An alanine in a loop of the target, a RelE/ParE family toxin of a type II toxin-antitoxin system from the Patescibacteria group, lay against both framework and loop residues of the starting nanobody. Nearby strands and a helix completed the site. All structures and outcomes described here were predicted by computation, and none was checked by experiment.

Target sequence: MVYKFVLTKQAATDLRSLEKETVKRILKKLIWFEKQSEPLHYAKRLREPAAGDVRFRIGDYRAIALINHKQKRIEIVQIGHRREIYL

Starting nanobody: QVQLVESGGGLVQAGGSLRLSCAASGYTSSIFEHGWFRQAPGKEREGVAAMYFEVERTLYADSVKGRFTISRDKGKNTVYLQMDSLKPEDTATYYCAAKVLGSSPHRKYHWGQGTQVTVSS

Structure prediction before any mutation:
């Protein structure tokens, strides 16, 4: 079954703070993950509850997501440079 | 800035319950995530529970699933941690934490000062 990627308000705000070419690259990669048969294969499971469920790597950027198994959604809650994604 | 103040800690016997409160003040409309952490003496701080507001999701550490429940009261800018079936292993200082919305690189946790929970045998 196919998971849909969705952006939260915070994730959309994160993207608006980035240069347009960087945004295009991030969105293209998120679409690529979404089209895979098992998108979560490309995600790293996070161990801290407050960090989120999984993390996707997009070059020097990270996308933090929560997995909604019931609705088959991967909810992107935060996007940022690896130097700025912290606890 | 955002300020967080925990309350509700105390001494309780094993099997008992406590409810922690975290009152937020200041720039609270920007908070998109609350978390509860705990730290026992000589141990690293560990995450216990988290709540993401927009997507209405809660996450828990395996060690507390089924026993602890995070919730909130929007009207009071307060987040709660209901702790049931407490064990001596739950003894720790409990900290409330929050992340705020923004375009700035300062997306780190804002921390409260902590409240002590002691669970006796």
């Amino acid at each position: 079954m196919v998971y849909k990627f969705v952006l939260t308000k915070q994730a959309a705000t994160d993207l608006r703070s980035l240069e347009k070419e960087t945004v295009k690259r991030i969105l293209k990669k998120l679409i690529w993950f979404e089209k895979q048969s098992e998108p979560l294969h490309y995600a790293k499971r996070l161990r801290e509850p407050a960090a989120g469920d999984v993390r996707f790597r997009i070059g020097d950027y990270r996308a933090i997501a929560l997995i909604n198994h019931k609705q088959k959604r991967i909810e992107i809650v935060q996007i940022g440079h690896r130097r700025e994604i912290y606890l | 800035q955002v300020q967080l103040v925990e309350s509700g800690g105390g001494l309780v016997q094993a099997g008992g319950s406590l409810r922690l409160s975290c009152a937020a003040s200041g720039y609270t409309s920007s908070i998109f995530e609350h978390g509860w952490f705990r730290q026992a003496p000589g141990k690293e701080r560990e995450g216990v529970a988290a709540m993401y507001f927009e997507v209405e999701r809660t996450l828990y550490a395996d060690s507390v699933k089924g026993r602890f429940t995070i919730s909130r009261d929007k009207g009071k800018n307060t987040v709660y941690l209901q702790m049931d079936s407490l064990k001596p292993e739950d003894t720790a200082t409990y900290y409330c934490a929050a992340k705020v919305l923004g375009s700035s690189p300062h997306r780190k946790y804002h921390w409260g000062q902590g409240t002590q929970v002691t669970v006796s045998s």

Numbering is sequential along each chain, with no antibody scheme applied. Every swap was in the binder, and each variant was built on and compared with the baseline, the best design up to that point.

## Variant 1

In E54->D+R57->T, both swaps fell in CDR2. E54 had rested on target T8 and K9 and hydrogen-bonded to the K9 backbone. R57 had paired with target D53, lain against L66 and bonded to the I67 backbone. Predicted affinity was far lower, and no reliable pose emerged. Both shorter side chains may have fallen short of their partners.

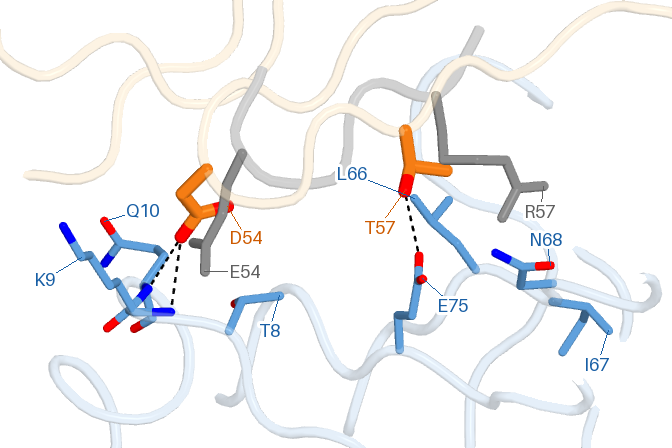
E54->D+R57->T near target T8, K9, L66 and I67, with old side chains gray, new ones orange and target residues blue. In every panel, a dashed line is a polar contact in that particular model; some don't hold up in repeat predictions, and the text doesn't count them.

## Variant 2

R57->L+Y109->W replaced the same arginine and a CDR3 tyrosine bonded to the backbone of target A50, the loop alanine. The variant ranked far lower, its placement uncertain. Leucine cannot form a salt bridge and tryptophan lacks the hydroxyl, so either could have been responsible.

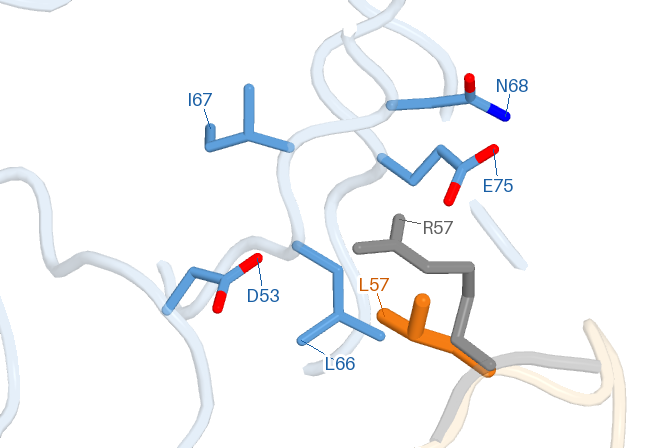
R57->L laid onto the baseline pose, beside target D53, L66 and I67.

## Variant 3

Y52->L+S103->D altered a CDR2 tyrosine that bonded to the backbone of target A50 and G52 and leaned on L66 and V77, plus a serine that grazed target S17. A large predicted loss followed, with no dependable pose. Leucine kept hydrophobic character but could not supply the tyrosine's hydrogen bonds.

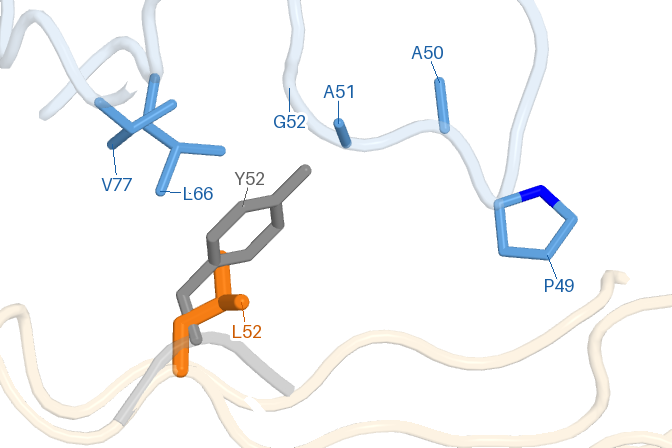
Y52->L among target A50, G52, L66 and V77.

## Variant 4

Y52->R+P105->G exchanged that tyrosine again, along with a proline at the fringe of target E84. The pair was expected to reduce affinity sharply and left the binding mode unresolved. Arginine's charge may have suited the hydrophobic strand residues poorly, while glycine may have loosened CDR3.

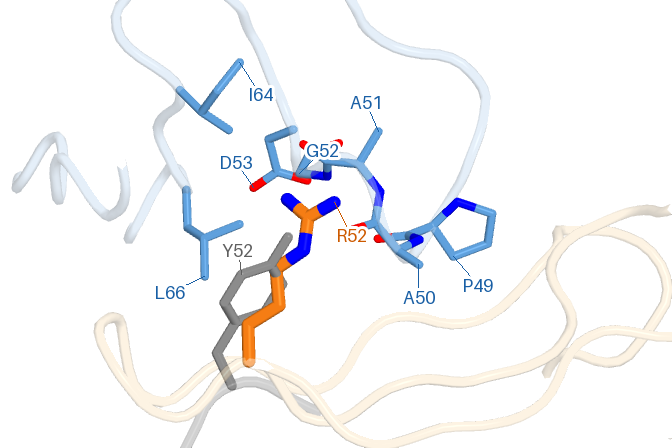
Y52->R superimposed on the baseline pose, near target A50, G52 and L66.

## Variant 5

Y52->T+R107->T removed the tyrosine's ring and a CDR3 salt bridge to target D14. This variant ranked far below the baseline and had no trustworthy pose. Threonine offered a hydroxyl at position 52, but probably on too short a side chain to reach the target loop.

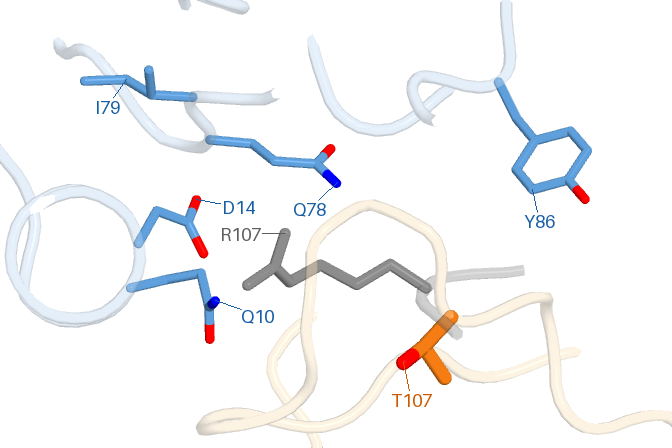
R107->T near target Q10, D14 and Q78.

## Variant 6

R57->M+K108->R changed the arginine paired with target D53 and a lysine that only brushed target Y86. Predicted affinity fell steeply, and the complex could not be modelled with confidence. Since the lysine swap was conservative, methionine's lack of charge and hydrogen-bond donors seemed the likelier cause.

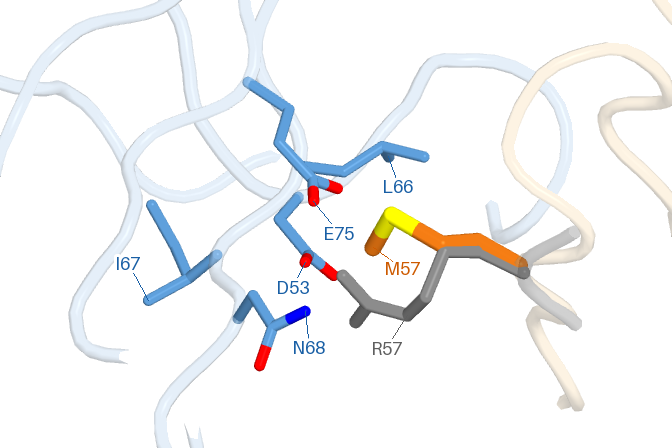
R57->M laid onto the baseline pose, beside target D53, L66 and I67.

## Variant 7

F32->I+R107->H replaced a CDR1 phenylalanine resting on target Q10 and the arginine paired with target D14. The ranking was essentially unchanged, and the baseline was kept. I32 still met Q10, while H107 hydrogen-bonded to D14 and lay against target Q10, D14 and Q78. Binder H106 also reached target E84. These contacts may have offset the missing salt bridge.

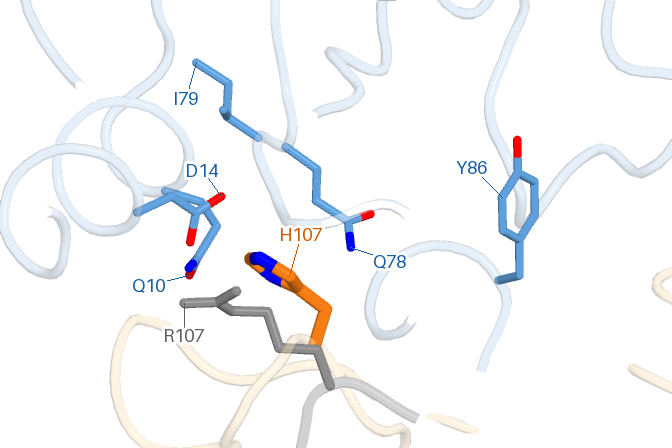
R107->H beside target Q10, D14 and Q78.

## Variant 8

Y52->W+R57->Y replaced both CDR2 residues that lay against target L66. The predicted loss was large, with no settled pose. Tryptophan may have been too bulky beside the target loop, and tyrosine could not reproduce arginine's charge.

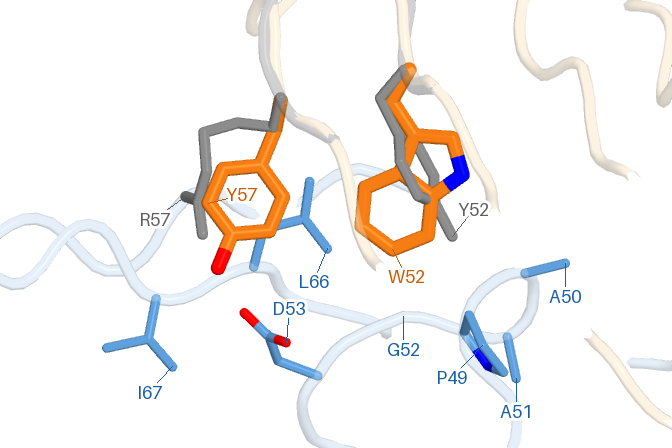
Y52->W+R57->Y overlaid on the baseline pose, near target G52, D53 and L66.

## Variant 9

Y52->N+E54->D shortened the residues bonded to the target backbone at A50 and G52, and at K9, respectively. Predicted affinity was much lower and the pose doubtful. Both remained polar, which suggested that reach mattered as well as polarity.

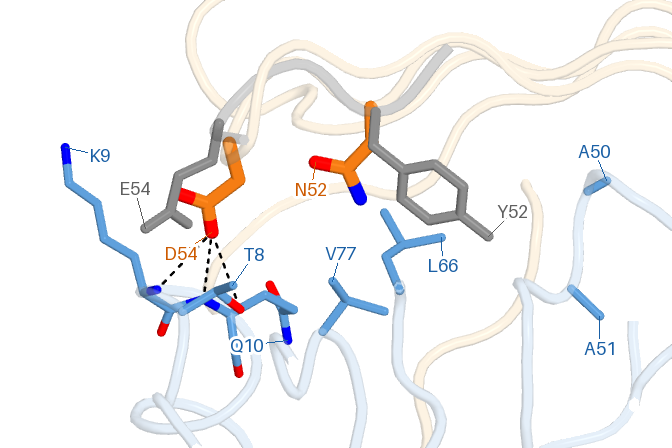
Y52->N+E54->D near target K9, A50, L66 and V77.

## Variant 10

V55->I+L59->W enlarged a valine touching target E75 and a leucine lying on target P49 and G52. The variant ranked lower, again without a credible pose. Tryptophan may have crowded the loop, although the swaps were not tested apart.

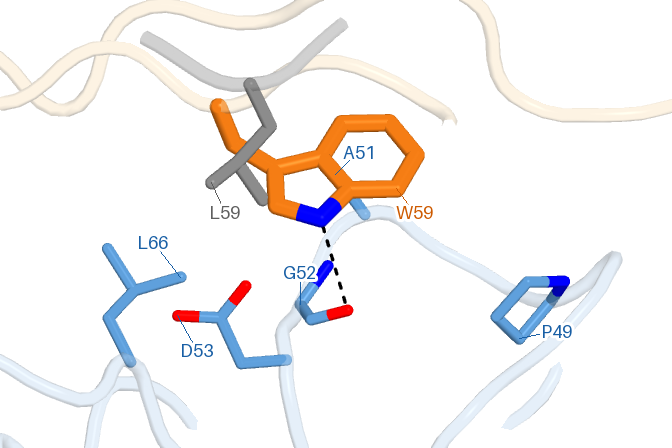
L59->W beside target P49, G52 and L66.

## Variant 11

Y52->E+Y109->W replaced both tyrosines bonded to the backbone of target A50. The swaps were expected to reduce affinity greatly, and no convincing pose was found. Charged glutamate cannot donate a hydrogen bond to a backbone carbonyl, and was probably ill-suited to target L66 and V77.

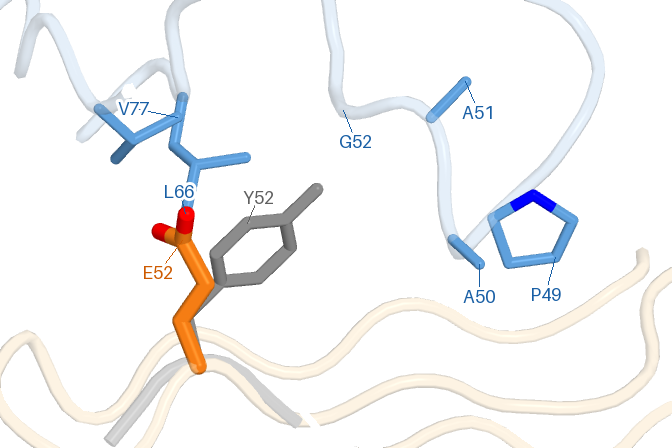
Y52->E laid onto the baseline pose, near target A50, L66 and V77.

## Variant 12

R57->W+S103->A exchanged the arginine at target D53 and the serine near target S17. It ranked far lower and could not be placed reliably. As with the other uncharged replacements at position 57, loss of the salt bridge was a plausible explanation.

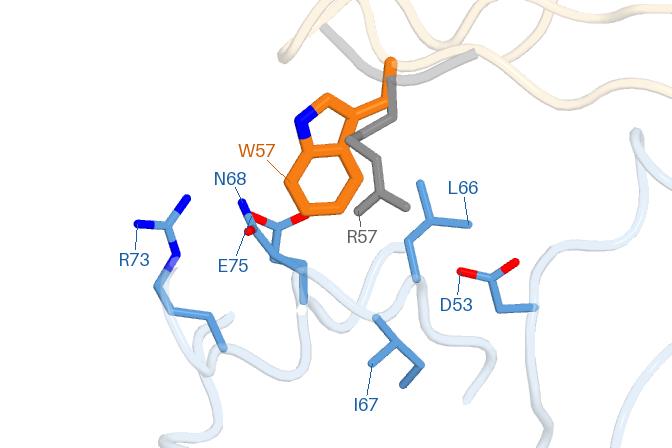
R57->W superimposed on the baseline pose, near target D53, L66 and E75.

## Variant 13

E33->Q+G102->S changed residues with only glancing contacts, the former with target A50 and the latter with target Q10, T13 and D14. Predicted affinity was higher, and this variant became the baseline. The S102 backbone now bonded to Q10, while Q33 stayed peripheral. Binder Y52 gained bonds to target A51 and Q78, though it and Y109 lost theirs to A50. Serine may have steadied CDR3, or removing a charge beside the target loop may have helped.

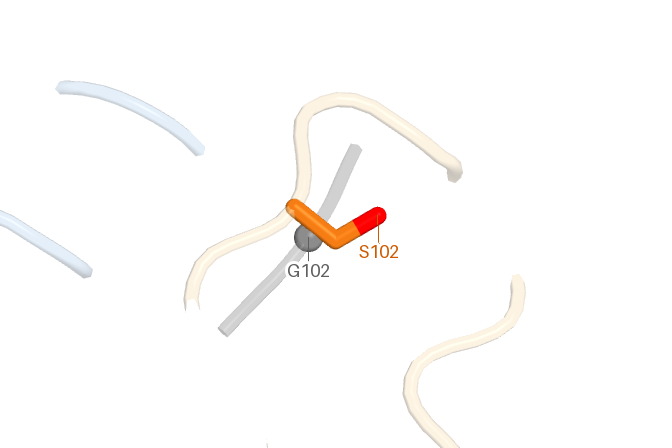
G102->S, with no target residue near enough to be drawn.

## Variant 14

F32->W+K99->R replaced the phenylalanine on target Q10 and Q78 and a CDR3 lysine bonded to target Q78 and the L87 backbone. The result was a predicted gain, and both swaps were carried forward. W32 kept its packing and added a hydrogen bond to Q10. R99 retained Q78 and traded L87 for the backbone of target A50, while binder Y52 shifted from target A51 and Q78 toward P49. The indole and guanidinium groups plausibly linked the target's glutamines and loop more fully.

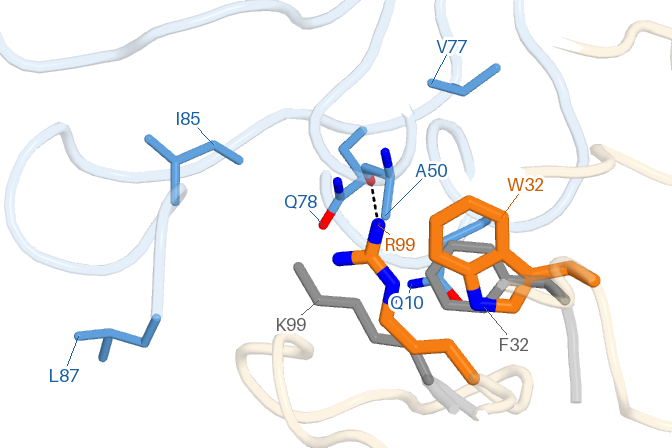
F32->W+K99->R among target Q10, A50, Q78 and L87.

## Variant 15

Y52->N+S103->V altered the tyrosine, now bonded to the backbone of target P49, A50 and G52, and the serine skirting target T13 and S17. The variant ranked far lower. N52 kept only its contact with target L66, and binder Q33, F37 and A50 lost packing against the loop. V103 met T13 and binder R57 regained its salt bridge to target D53, evidently without compensating. The tyrosine appeared to hold its neighbors against the loop.

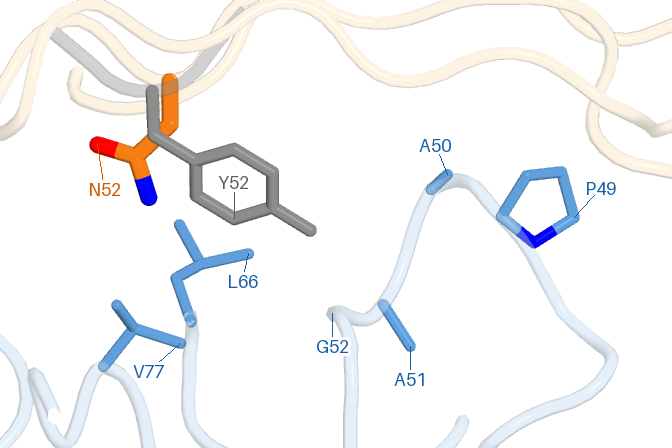
Y52->N near target P49, A50, G52 and L66.

## Variant 16

R99->W+S103->A replaced the arginine linking target A50 and Q78, and the same marginal serine. Predicted affinity dropped markedly. W99 rested on Q78 without either hydrogen bond, and A103 stayed peripheral. Binder W32 moved toward target T8 and V77 and lost its bond to Q10, suggesting that the new ring displaced it.

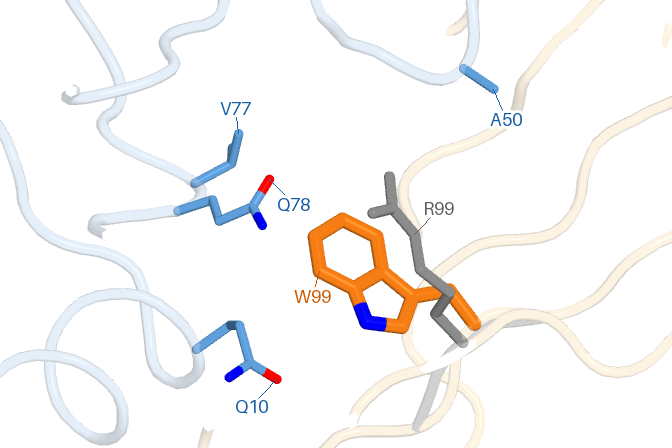
R99->W near target Q10, A50 and Q78.

## Variant 17

F53->L+L101->I changed a CDR2 residue with no persistent target contact and a CDR3 leucine lying on target K9 and Q10. The pair was expected to enhance affinity and was adopted. I101 extended its packing to target T13, L53 still made no steady contact, and binder E54 lost its packing on K9. Isoleucine may have fitted the helix better, though an indirect effect of L53 remained possible.

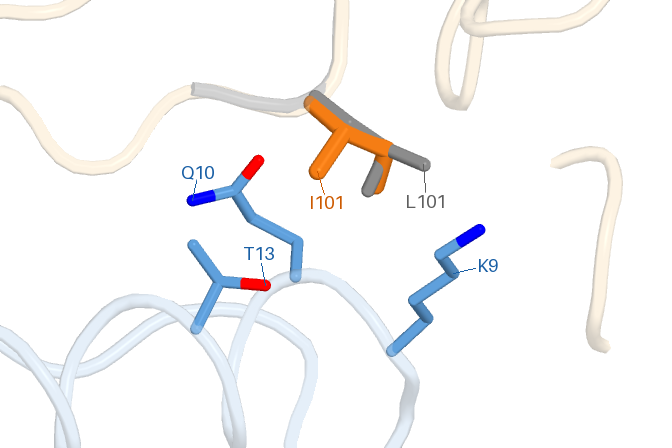
L101->I beside target K9, Q10 and T13.

## The resulting design

Variant 17 was the best overall, carrying F32->W+E33->Q+F53->L+K99->R+L101->I+G102->S. It ranked far higher than the starting nanobody, and its interface was predicted with confidence.

Final nanobody: QVQLVESGGGLVQAGGSLRLSCAASGYTSSIWQHGWFRQAPGKEREGVAAMYLEVERTLYADSVKGRFTISRDKGKNTVYLQMDSLKPEDTATYYCAARVISSSPHRKYHWGQGTQVTVSS

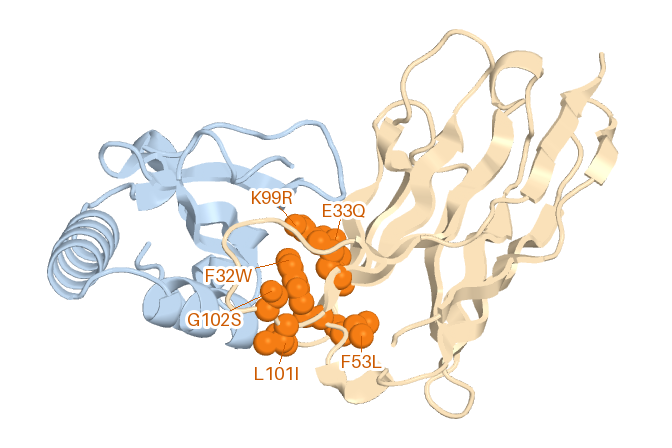
The final complex, with the target pale blue, the binder pale orange and side chains differing from the start as orange spheres.

## What the target favored

The predictions favored a binder that hydrogen-bonded to the backbone of the target's P49–G52 loop while covering the adjacent hydrophobic strand residues. Tyrosine at binder position 52 did both. Arginine at 57 lay across target L66 and paired with an acid, D53 initially and E75 in the final design, while arginine at 99 bridged target A50 and Q78. Binder Q33, F37, A50 and L59 supplied further packing on the loop.

At the target helix, the predictions favored an aromatic hydrogen-bond donor at binder position 32, isoleucine at 101 and serine at 102, all engaging target Q10, with E54 reaching the K9 backbone. Position 107 tolerated histidine, at least alongside F32->I.

The changes to avoid were replacing Y52, neutralizing R57, and placing tryptophan at 99 or possibly 59. Because swaps always came in pairs, these preferences were inferences, strongest at positions 52 and 57, where every replacement accompanied a large predicted loss.